A nanobody against an XRE family transcriptional regulator

Our target, an XRE family transcriptional regulator from Pseudonocardiaceae, had this sequence: MPEPIFEAAAILGARIRARRQELKLSQEQLDGRTGVHWSYLGQVERGLRNPSLRNLLRLADGLEIDLAELVRELPAPPADEGENGPERRPRRV

The starting nanobody, numbered sequentially rather than by an antibody scheme, was: DVQLQASGGGSVQAGGSLRLSCVASQNILSFDAMGWYRQVPGSQRERVALIVLEFTFYAGSVEGRFTISRDNAKNSIYLQMNNLKPEDSAVYYCRATRRLGYWGQGTQVTVSS

Modelled complex:
Amino acid sequence: MPEPIFEAAAILGARIRARRQELKLSQEQLDGRTGVHWSYLGQVERGLRNPSLRNLLRLADGLEIDLAELVRELPAPPADEGENGPERRPRRV
Amino acid sequence: DVQLQASGGGSVQAGGSLRLSCVASQNILSFDAMGWYRQVPGSQRERVALIVLEFTFYAGSVEGRFTISRDNAKNSIYLQMNNLKPEDSAVYYCRATRRLGYWGQGTQVTVSS
């Protein structure tokens, strides 16, 4: 089972999956509503992708939910590396 | 404020087991994610296991050997660590997240061959 790319991606993917399941939709059925390919959707749900604003808007529409509900209080990802970022970061002057 | 207290570390021979515990000062249902990370000196912390809603994720190096679990009544998460290997030796940290991330103090795990 691959790791999510960062913590917020896992949270977002889980929210998308939970809403899809609440609506009793398959990934293929959501693809049909949104034009977001079901294979890509599966990776988004597992936190393996960083979906564009365009894809998020399409997903929120097909899930009959405000995008704000999917992205509420997502944690900021590390600035220039994965979730485990460097011990310290370069500073600007 | 959010406080996380990790415990259960110790020394064990390879092939052994340990169970880590992390108790939160707040209701753990208020977090979007909780998990376990580990760090060896000179390296970045790496994600070991994560719970998000009803879904769990594991680093490939620990899958099948480690199990993360949650007890909502005790405001706790656990990491059951089986078939431990020397490369699992690290300081283990618990983390909880809702917009901001909170870290517990580390607990040392040492696995000798």

The site centred on a helical stretch of the target from Glu7 to Gln21, flanked by Pro4, Arg46 and the loop carrying Glu73 and Pro75. Every structure and binding effect here was computed, and none was measured. Each mutant was built on the incumbent, the best nanobody up to that point.

Mutant 1. Relative to the starting design, Asp32→Ala in CDR1 made the predicted interaction stronger. The aspartate had formed a salt bridge with target Arg15, but it also sat near the like charge of Glu73. Alanine dropped both and kept the packing on target Ile11, while the nanobody's Leu53 gained contact with Arg15. Perhaps the repulsion had cost more than the bridge was worth. This became the incumbent.

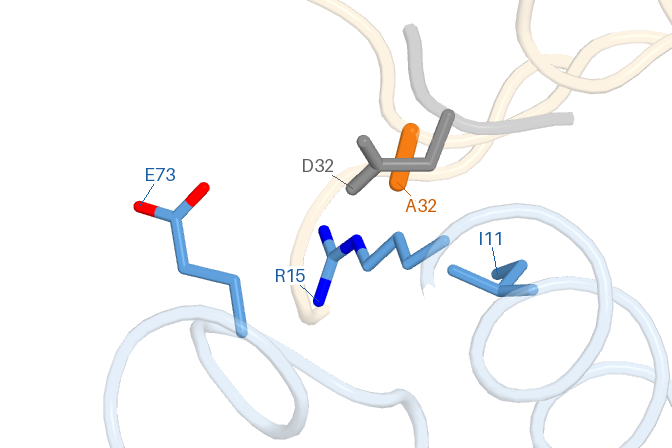
Asp32→Ala beside Ile11, Arg15 and Glu73, with the old side chain gray, the new one orange and target residues blue. Only one of the repeated predictions is pictured each time, with dashes for its possible hydrogen bonds; the text goes by what most predictions agree on, which may be fewer bonds.

Mutant 2. With Leu53→Ala in CDR2, the modelled hold on the target was far looser. Leucine had rested on target Ala14 and Arg15, whereas alanine only grazed Ala14. A methyl group was probably too short to cover this part of the helix.

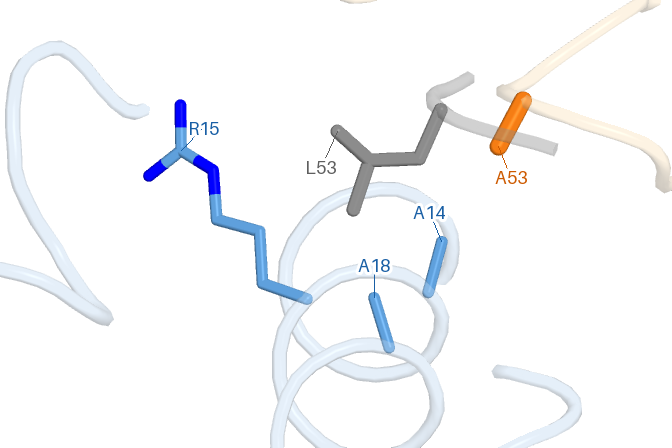
Leu53→Ala with target Ala14, Arg15 and Ala18.

Mutant 3. Phe57→Lys, also in CDR2, was predicted to bind far more loosely than the incumbent. The ring had packed against target Pro4, Ala10 and Arg46. The mutant could not be placed reliably, so we could only infer that a flexible, positive chain was a poor substitute beside an arginine.

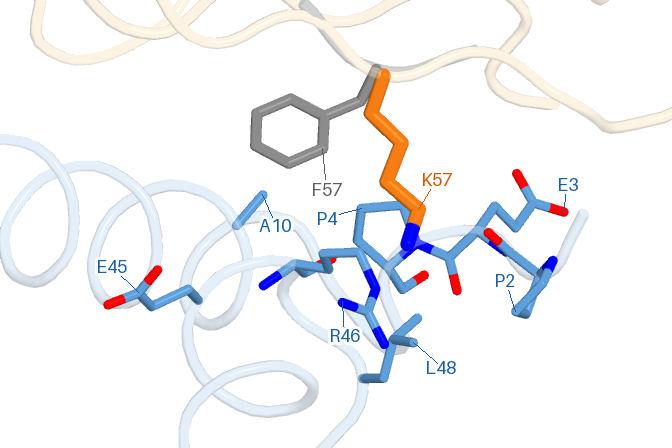
Phe57→Lys, laid onto the earlier design's pose, with target residues including Pro4, Ala10 and Arg46.

Mutant 4. For Phe57→Asp, predicted affinity fell steeply. Again no trustworthy binding arrangement emerged. With both charges faring badly, the likely problem was losing the broad nonpolar surface against target Pro4 and Ala10.

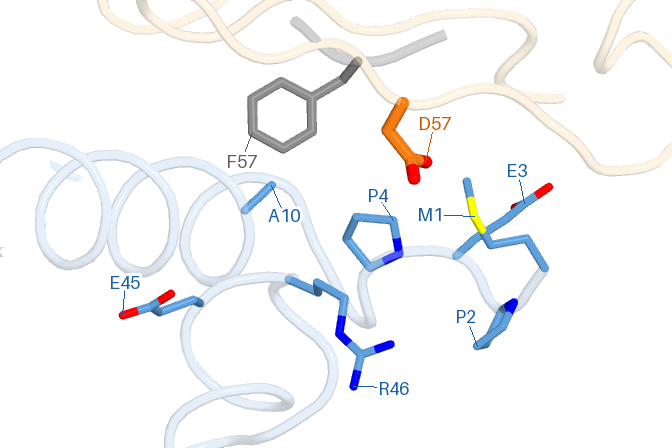
Phe57→Asp with target residues including Pro4, Ala10 and Arg46.

Mutant 5. Leu53→Glu made the computed interaction much weaker. Glutamate still touched target Ala14, but it gave up the packing on Arg15 and formed no salt bridge in return. That arginine seemed to serve here as a packing surface more than as a charge.

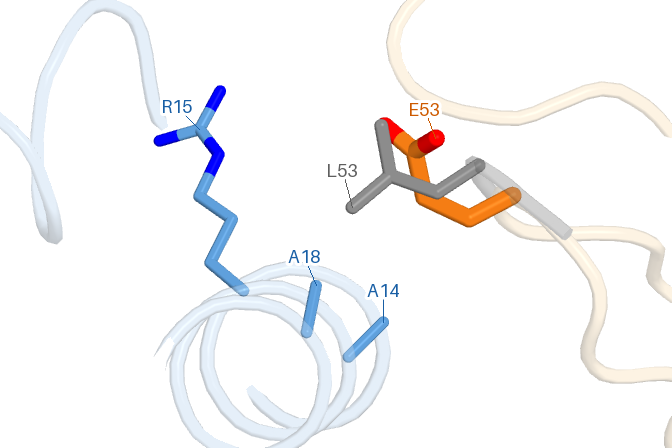
Leu53→Glu with target Ala14, Arg15 and Ala18.

Mutant 6. Judged against the incumbent, Phe57→Met had a far looser predicted hold. Methionine reached target Ala10 but missed Pro4 and Arg46. So hydrophobicity alone was apparently not enough, and the flat shape of the ring probably mattered.

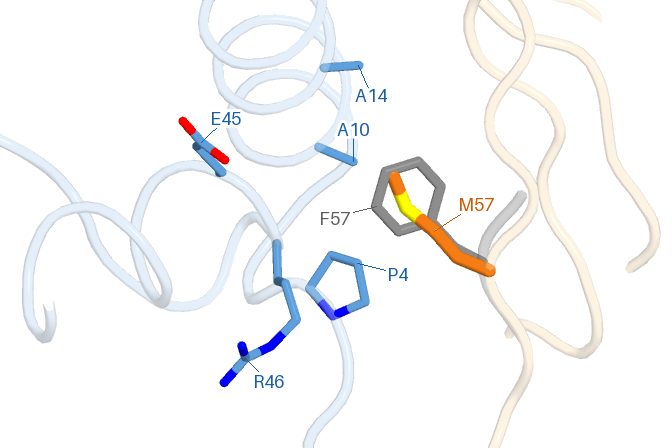
Phe57→Met with target residues including Pro4, Ala10 and Arg46.

Mutant 7. Glu54→Arg in CDR2 came out as probably tighter in the prediction. Glutamate had only brushed target Ala18 and Gln21, while arginine made a hydrogen bond to Gln21. Its extra reach and its donor groups plausibly suited this polar edge of the site. This became the incumbent.

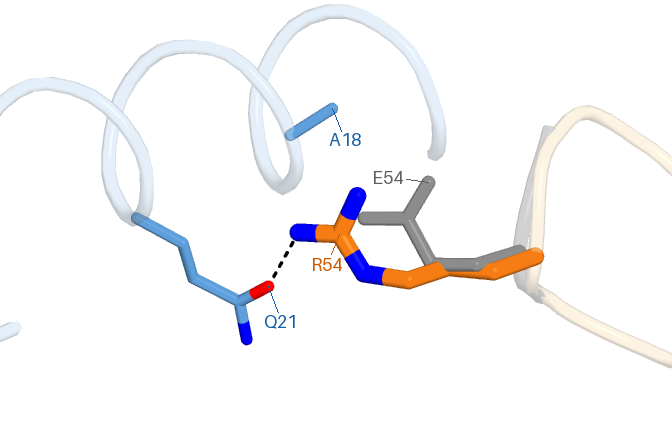
Glu54→Arg with target Ala18 and Gln21.

Mutant 8. For Val52→Leu in CDR2, expected affinity dropped sharply. Valine had sat against target Ile11 and Ala14. The leucine mutant gave no dependable model of the complex, though one could suspect that the space was too snug for a longer side chain.

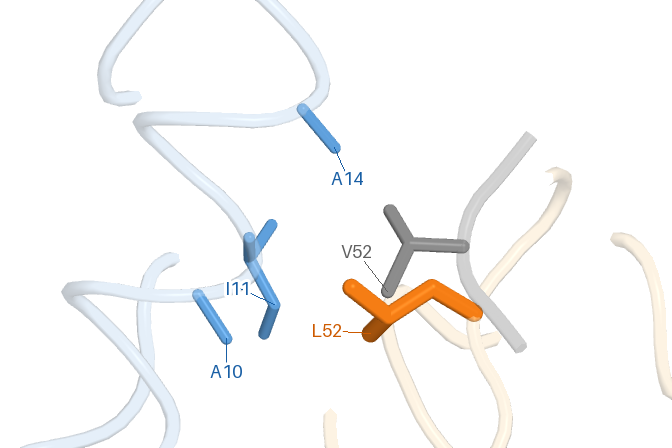
Val52→Leu with target Ala10, Ile11 and Ala14.

Mutant 9. Leu100→Ser in CDR3 made the predicted interaction neither stronger nor weaker. Leucine had just skimmed target Arg89, and serine made no lasting contact, so there was presumably little to lose. The nanobody's Arg99 gained a backbone hydrogen bond with target Glu73, without evident benefit. We kept leucine.

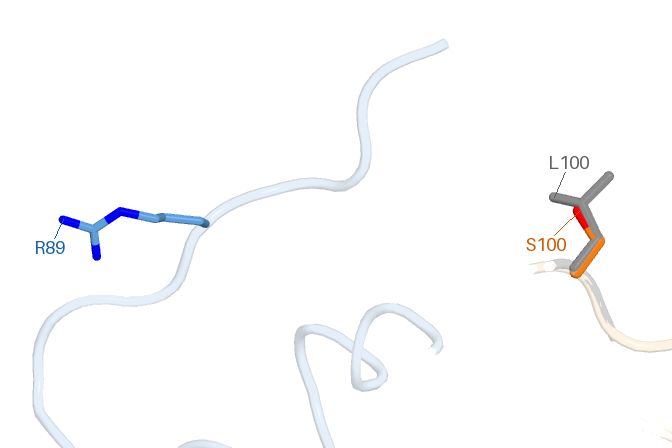
Leu100→Ser with target Arg89.

Mutant 10. With Phe57→Ser, the computed hold was much looser than the incumbent's. Serine retained target Pro4 but lost Ala10 and Arg46, as one might expect of so small a side chain. New contacts elsewhere, including a hydrogen bond from framework Tyr37 to target Glu7, did not compensate.

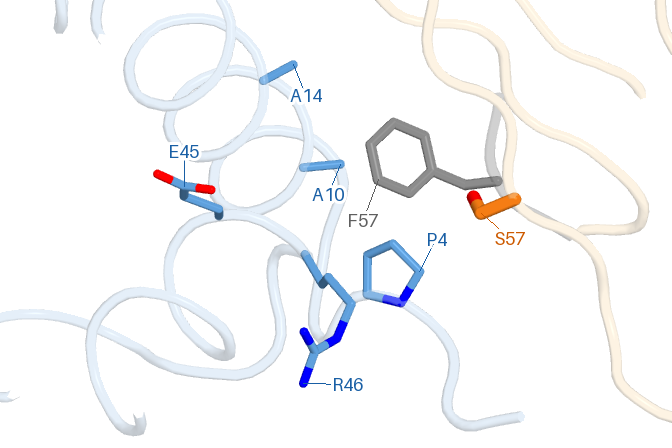
Phe57→Ser with target residues including Pro4, Ala10 and Arg46.

Mutant 11. The CDR2 pair Phe55→Tyr/Phe57→His was predicted to be looser. Phe55 had lain on target Ala14, Arg17 and Ala18. Tyrosine kept the first two and added hydrogen bonds to Gln21 and the Ala18 backbone. Histidine held target Pro4 and Arg46 but lost Ala10. Reduced nonpolar packing may have outweighed the new bonds, but we could not apportion the loss between the swaps.

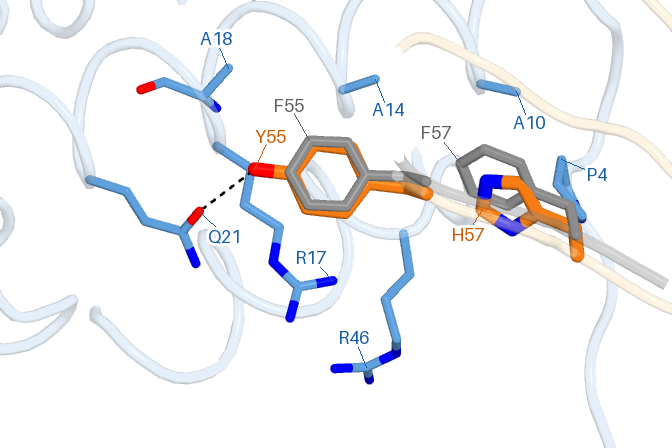
Phe55→Tyr/Phe57→His with target residues including Pro4, Ala10, Ala18, Gln21 and Arg46.

Mutant 12. For Leu53→Trp/Ala59→Lys, both in CDR2, modelled affinity fell a long way. Tryptophan packed on target Ala18 instead of Ala14 and Arg15, and the nanobody's Phe55 lost its own contact with Ala18. Position 59 hardly touched target Glu3 before or after. The bulky ring was the likelier cause, though it was not tested alone.

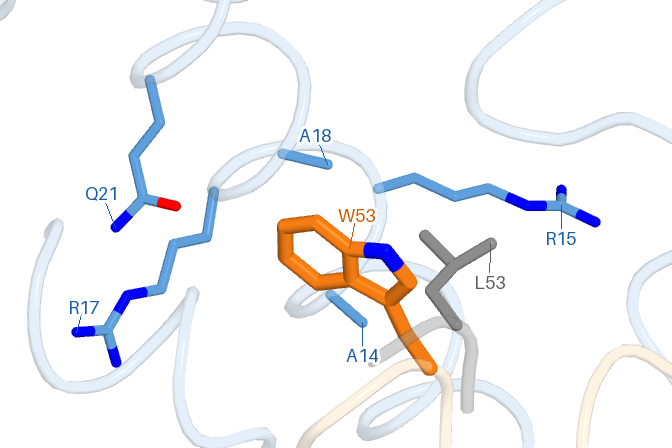
Leu53→Trp with target residues including Ala14, Arg15 and Ala18.

Mutant 13. Relative to the incumbent, Phe55→Asp weakened the predicted interaction. Aspartate stayed on target Ala14 and formed a salt bridge with Arg17, but gave up the packing on Arg17 and Ala18. The charge pair apparently could not replace a ring lying along the helix.

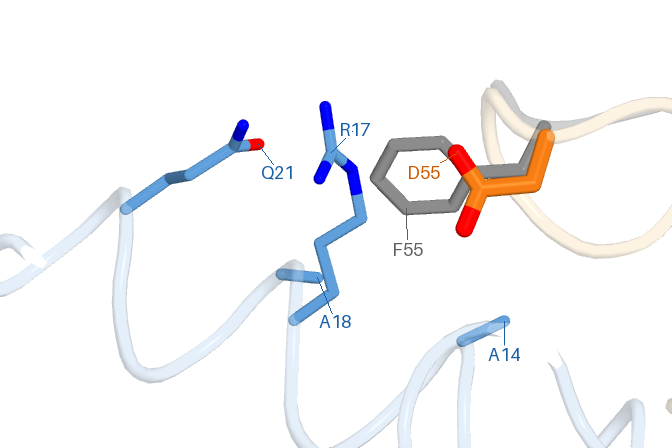
Phe55→Asp with target Ala14, Arg17, Ala18 and Gln21.

Mutant 14. With Arg98→Asp in CDR3, the modelled hold was neither firmer nor looser. Arginine had packed on target Glu73, while aspartate only brushed Glu73, Leu74 and Pro75. Tolerance of a charge reversal suggested that this contact contributed little. The incumbent stayed as it was.

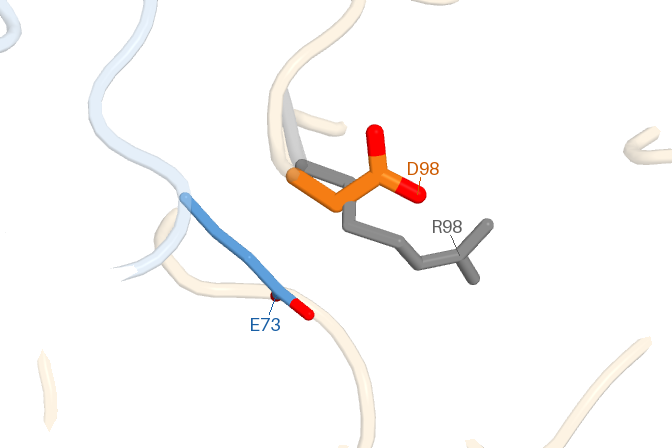
Arg98→Asp with target Glu73.

Mutant 15. Thr97→His/Arg98→Ile in CDR3 was predicted to be far looser. Threonine had hydrogen-bonded to target Glu7 and packed on both Glu7 and Pro75. Histidine kept only the Glu7 packing, while isoleucine still met Glu73. The nanobody's Arg95 also lost its salt bridge to Glu7, although Arg47 gained one. Since position 98 had tolerated aspartate, suspicion fell on the histidine, without proof.

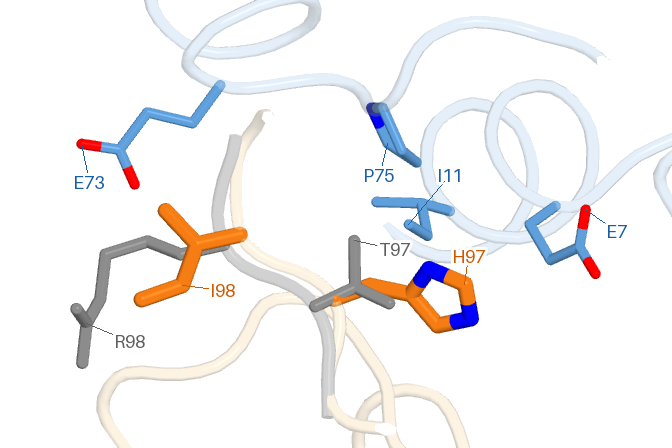
Thr97→His/Arg98→Ile with target Glu7, Ile11, Glu73 and Pro75.

Mutant 16. For Arg95→Asn in CDR3, computed affinity fell. The salt bridge with target Glu7 gave way to a glancing contact, and the nanobody's Leu53 slipped off target Ala14. Short and neutral, asparagine probably lacked both the reach and the charge to engage the glutamate.

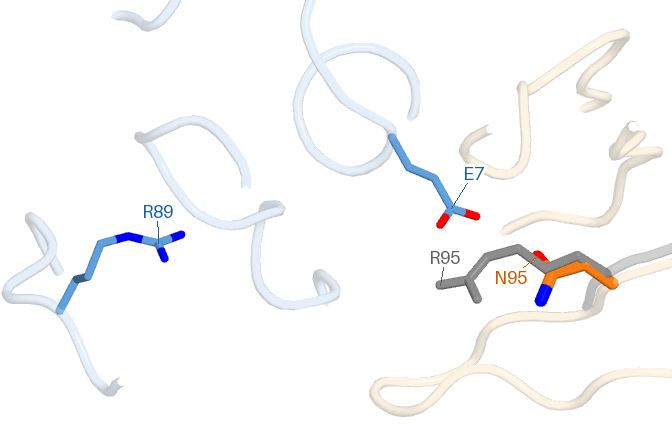
Arg95→Asn with target Glu7 and Arg89.

Mutant 17. Leu53→Asp/Phe55→Tyr made the predicted interaction far weaker. Aspartate left target Ala14 and Arg15 and scarcely reached Ala18. Tyrosine again hydrogen-bonded to target Gln21 and lost the packing on Ala18. The result matched the earlier losses on replacing Leu53, though the tyrosine's share remained unknown.

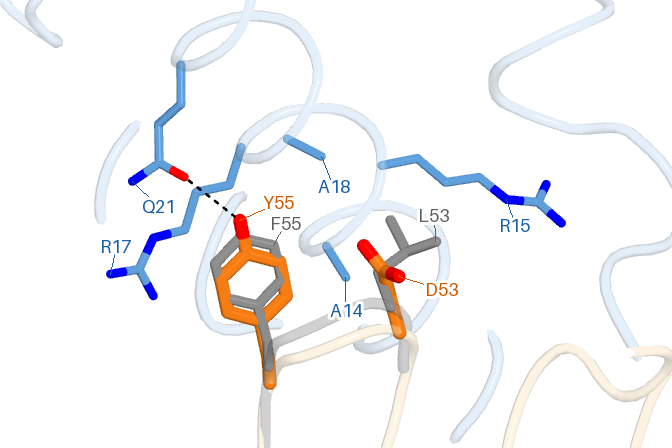
Leu53→Asp/Phe55→Tyr with target Ala14, Arg15, Arg17, Ala18 and Gln21.

Mutant 18. Judged against the incumbent, Leu29→Asp/Thr97→Leu had a firmer predicted hold. Position 29, in CDR1, made no persistent target contact either way. Leu97 gave up threonine's hydrogen bond but kept the packing on target Glu7 and Pro75, while framework Tyr37 and Arg47 gained a hydrogen bond and a salt bridge to Glu7, respectively. Leucine may have packed better, but neither swap was tested alone, and those framework contacts had also appeared in mutant 15. Both swaps were kept.

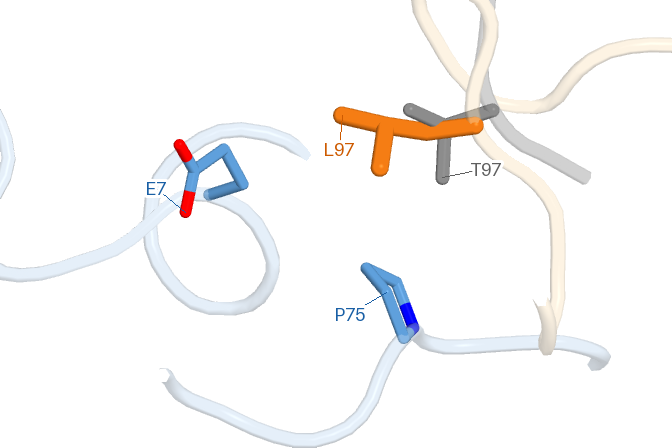
Thr97→Leu with target Glu7 and Pro75.

That mutant was the best overall. It carried Leu29→Asp/Asp32→Ala/Glu54→Arg/Thr97→Leu and was predicted to bind far better than the start, with a confidently modelled interface.

Its sequence was: DVQLQASGGGSVQAGGSLRLSCVASQNIDSFAAMGWYRQVPGSQRERVALIVLRFTFYAGSVEGRFTISRDNAKNSIYLQMNNLKPEDSAVYYCRALRRLGYWGQGTQVTVSS

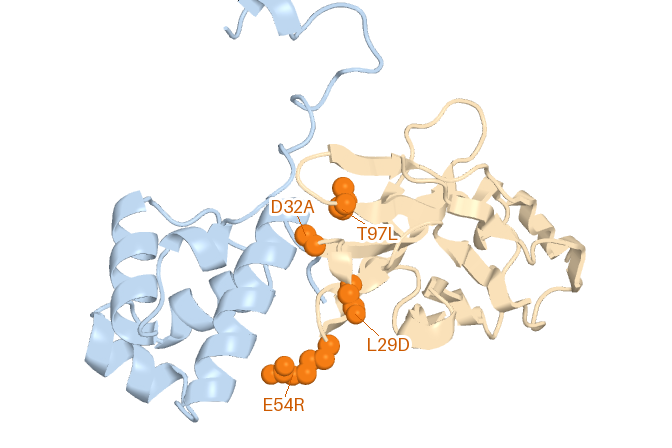
The final complex, with the target pale blue, the nanobody pale orange and side chains that differ from the start as orange spheres.

So what did this target want? The predictions favored closely fitted nonpolar side chains in the nanobody's CDR2: compact Val52 on target Ile11 and Ala14, Leu53 on Arg15, Phe55 along Ala14, Arg17 and Ala18, and Phe57 across Pro4, Ala10 and Arg46. Around that core, they favored a small neutral residue at binder position 32, arginine at 54 for target Gln21, and arginine at 95 for target Glu7. More tentatively, they favored leucine at 97 against target Glu7 and Pro75. Binder positions 98 and 100 tolerated the single swaps tried.

They argued against enlarging Val52, shrinking Leu53, replacing the Phe57 ring, or trading CDR2 packing for charge, even where a target arginine lay close by.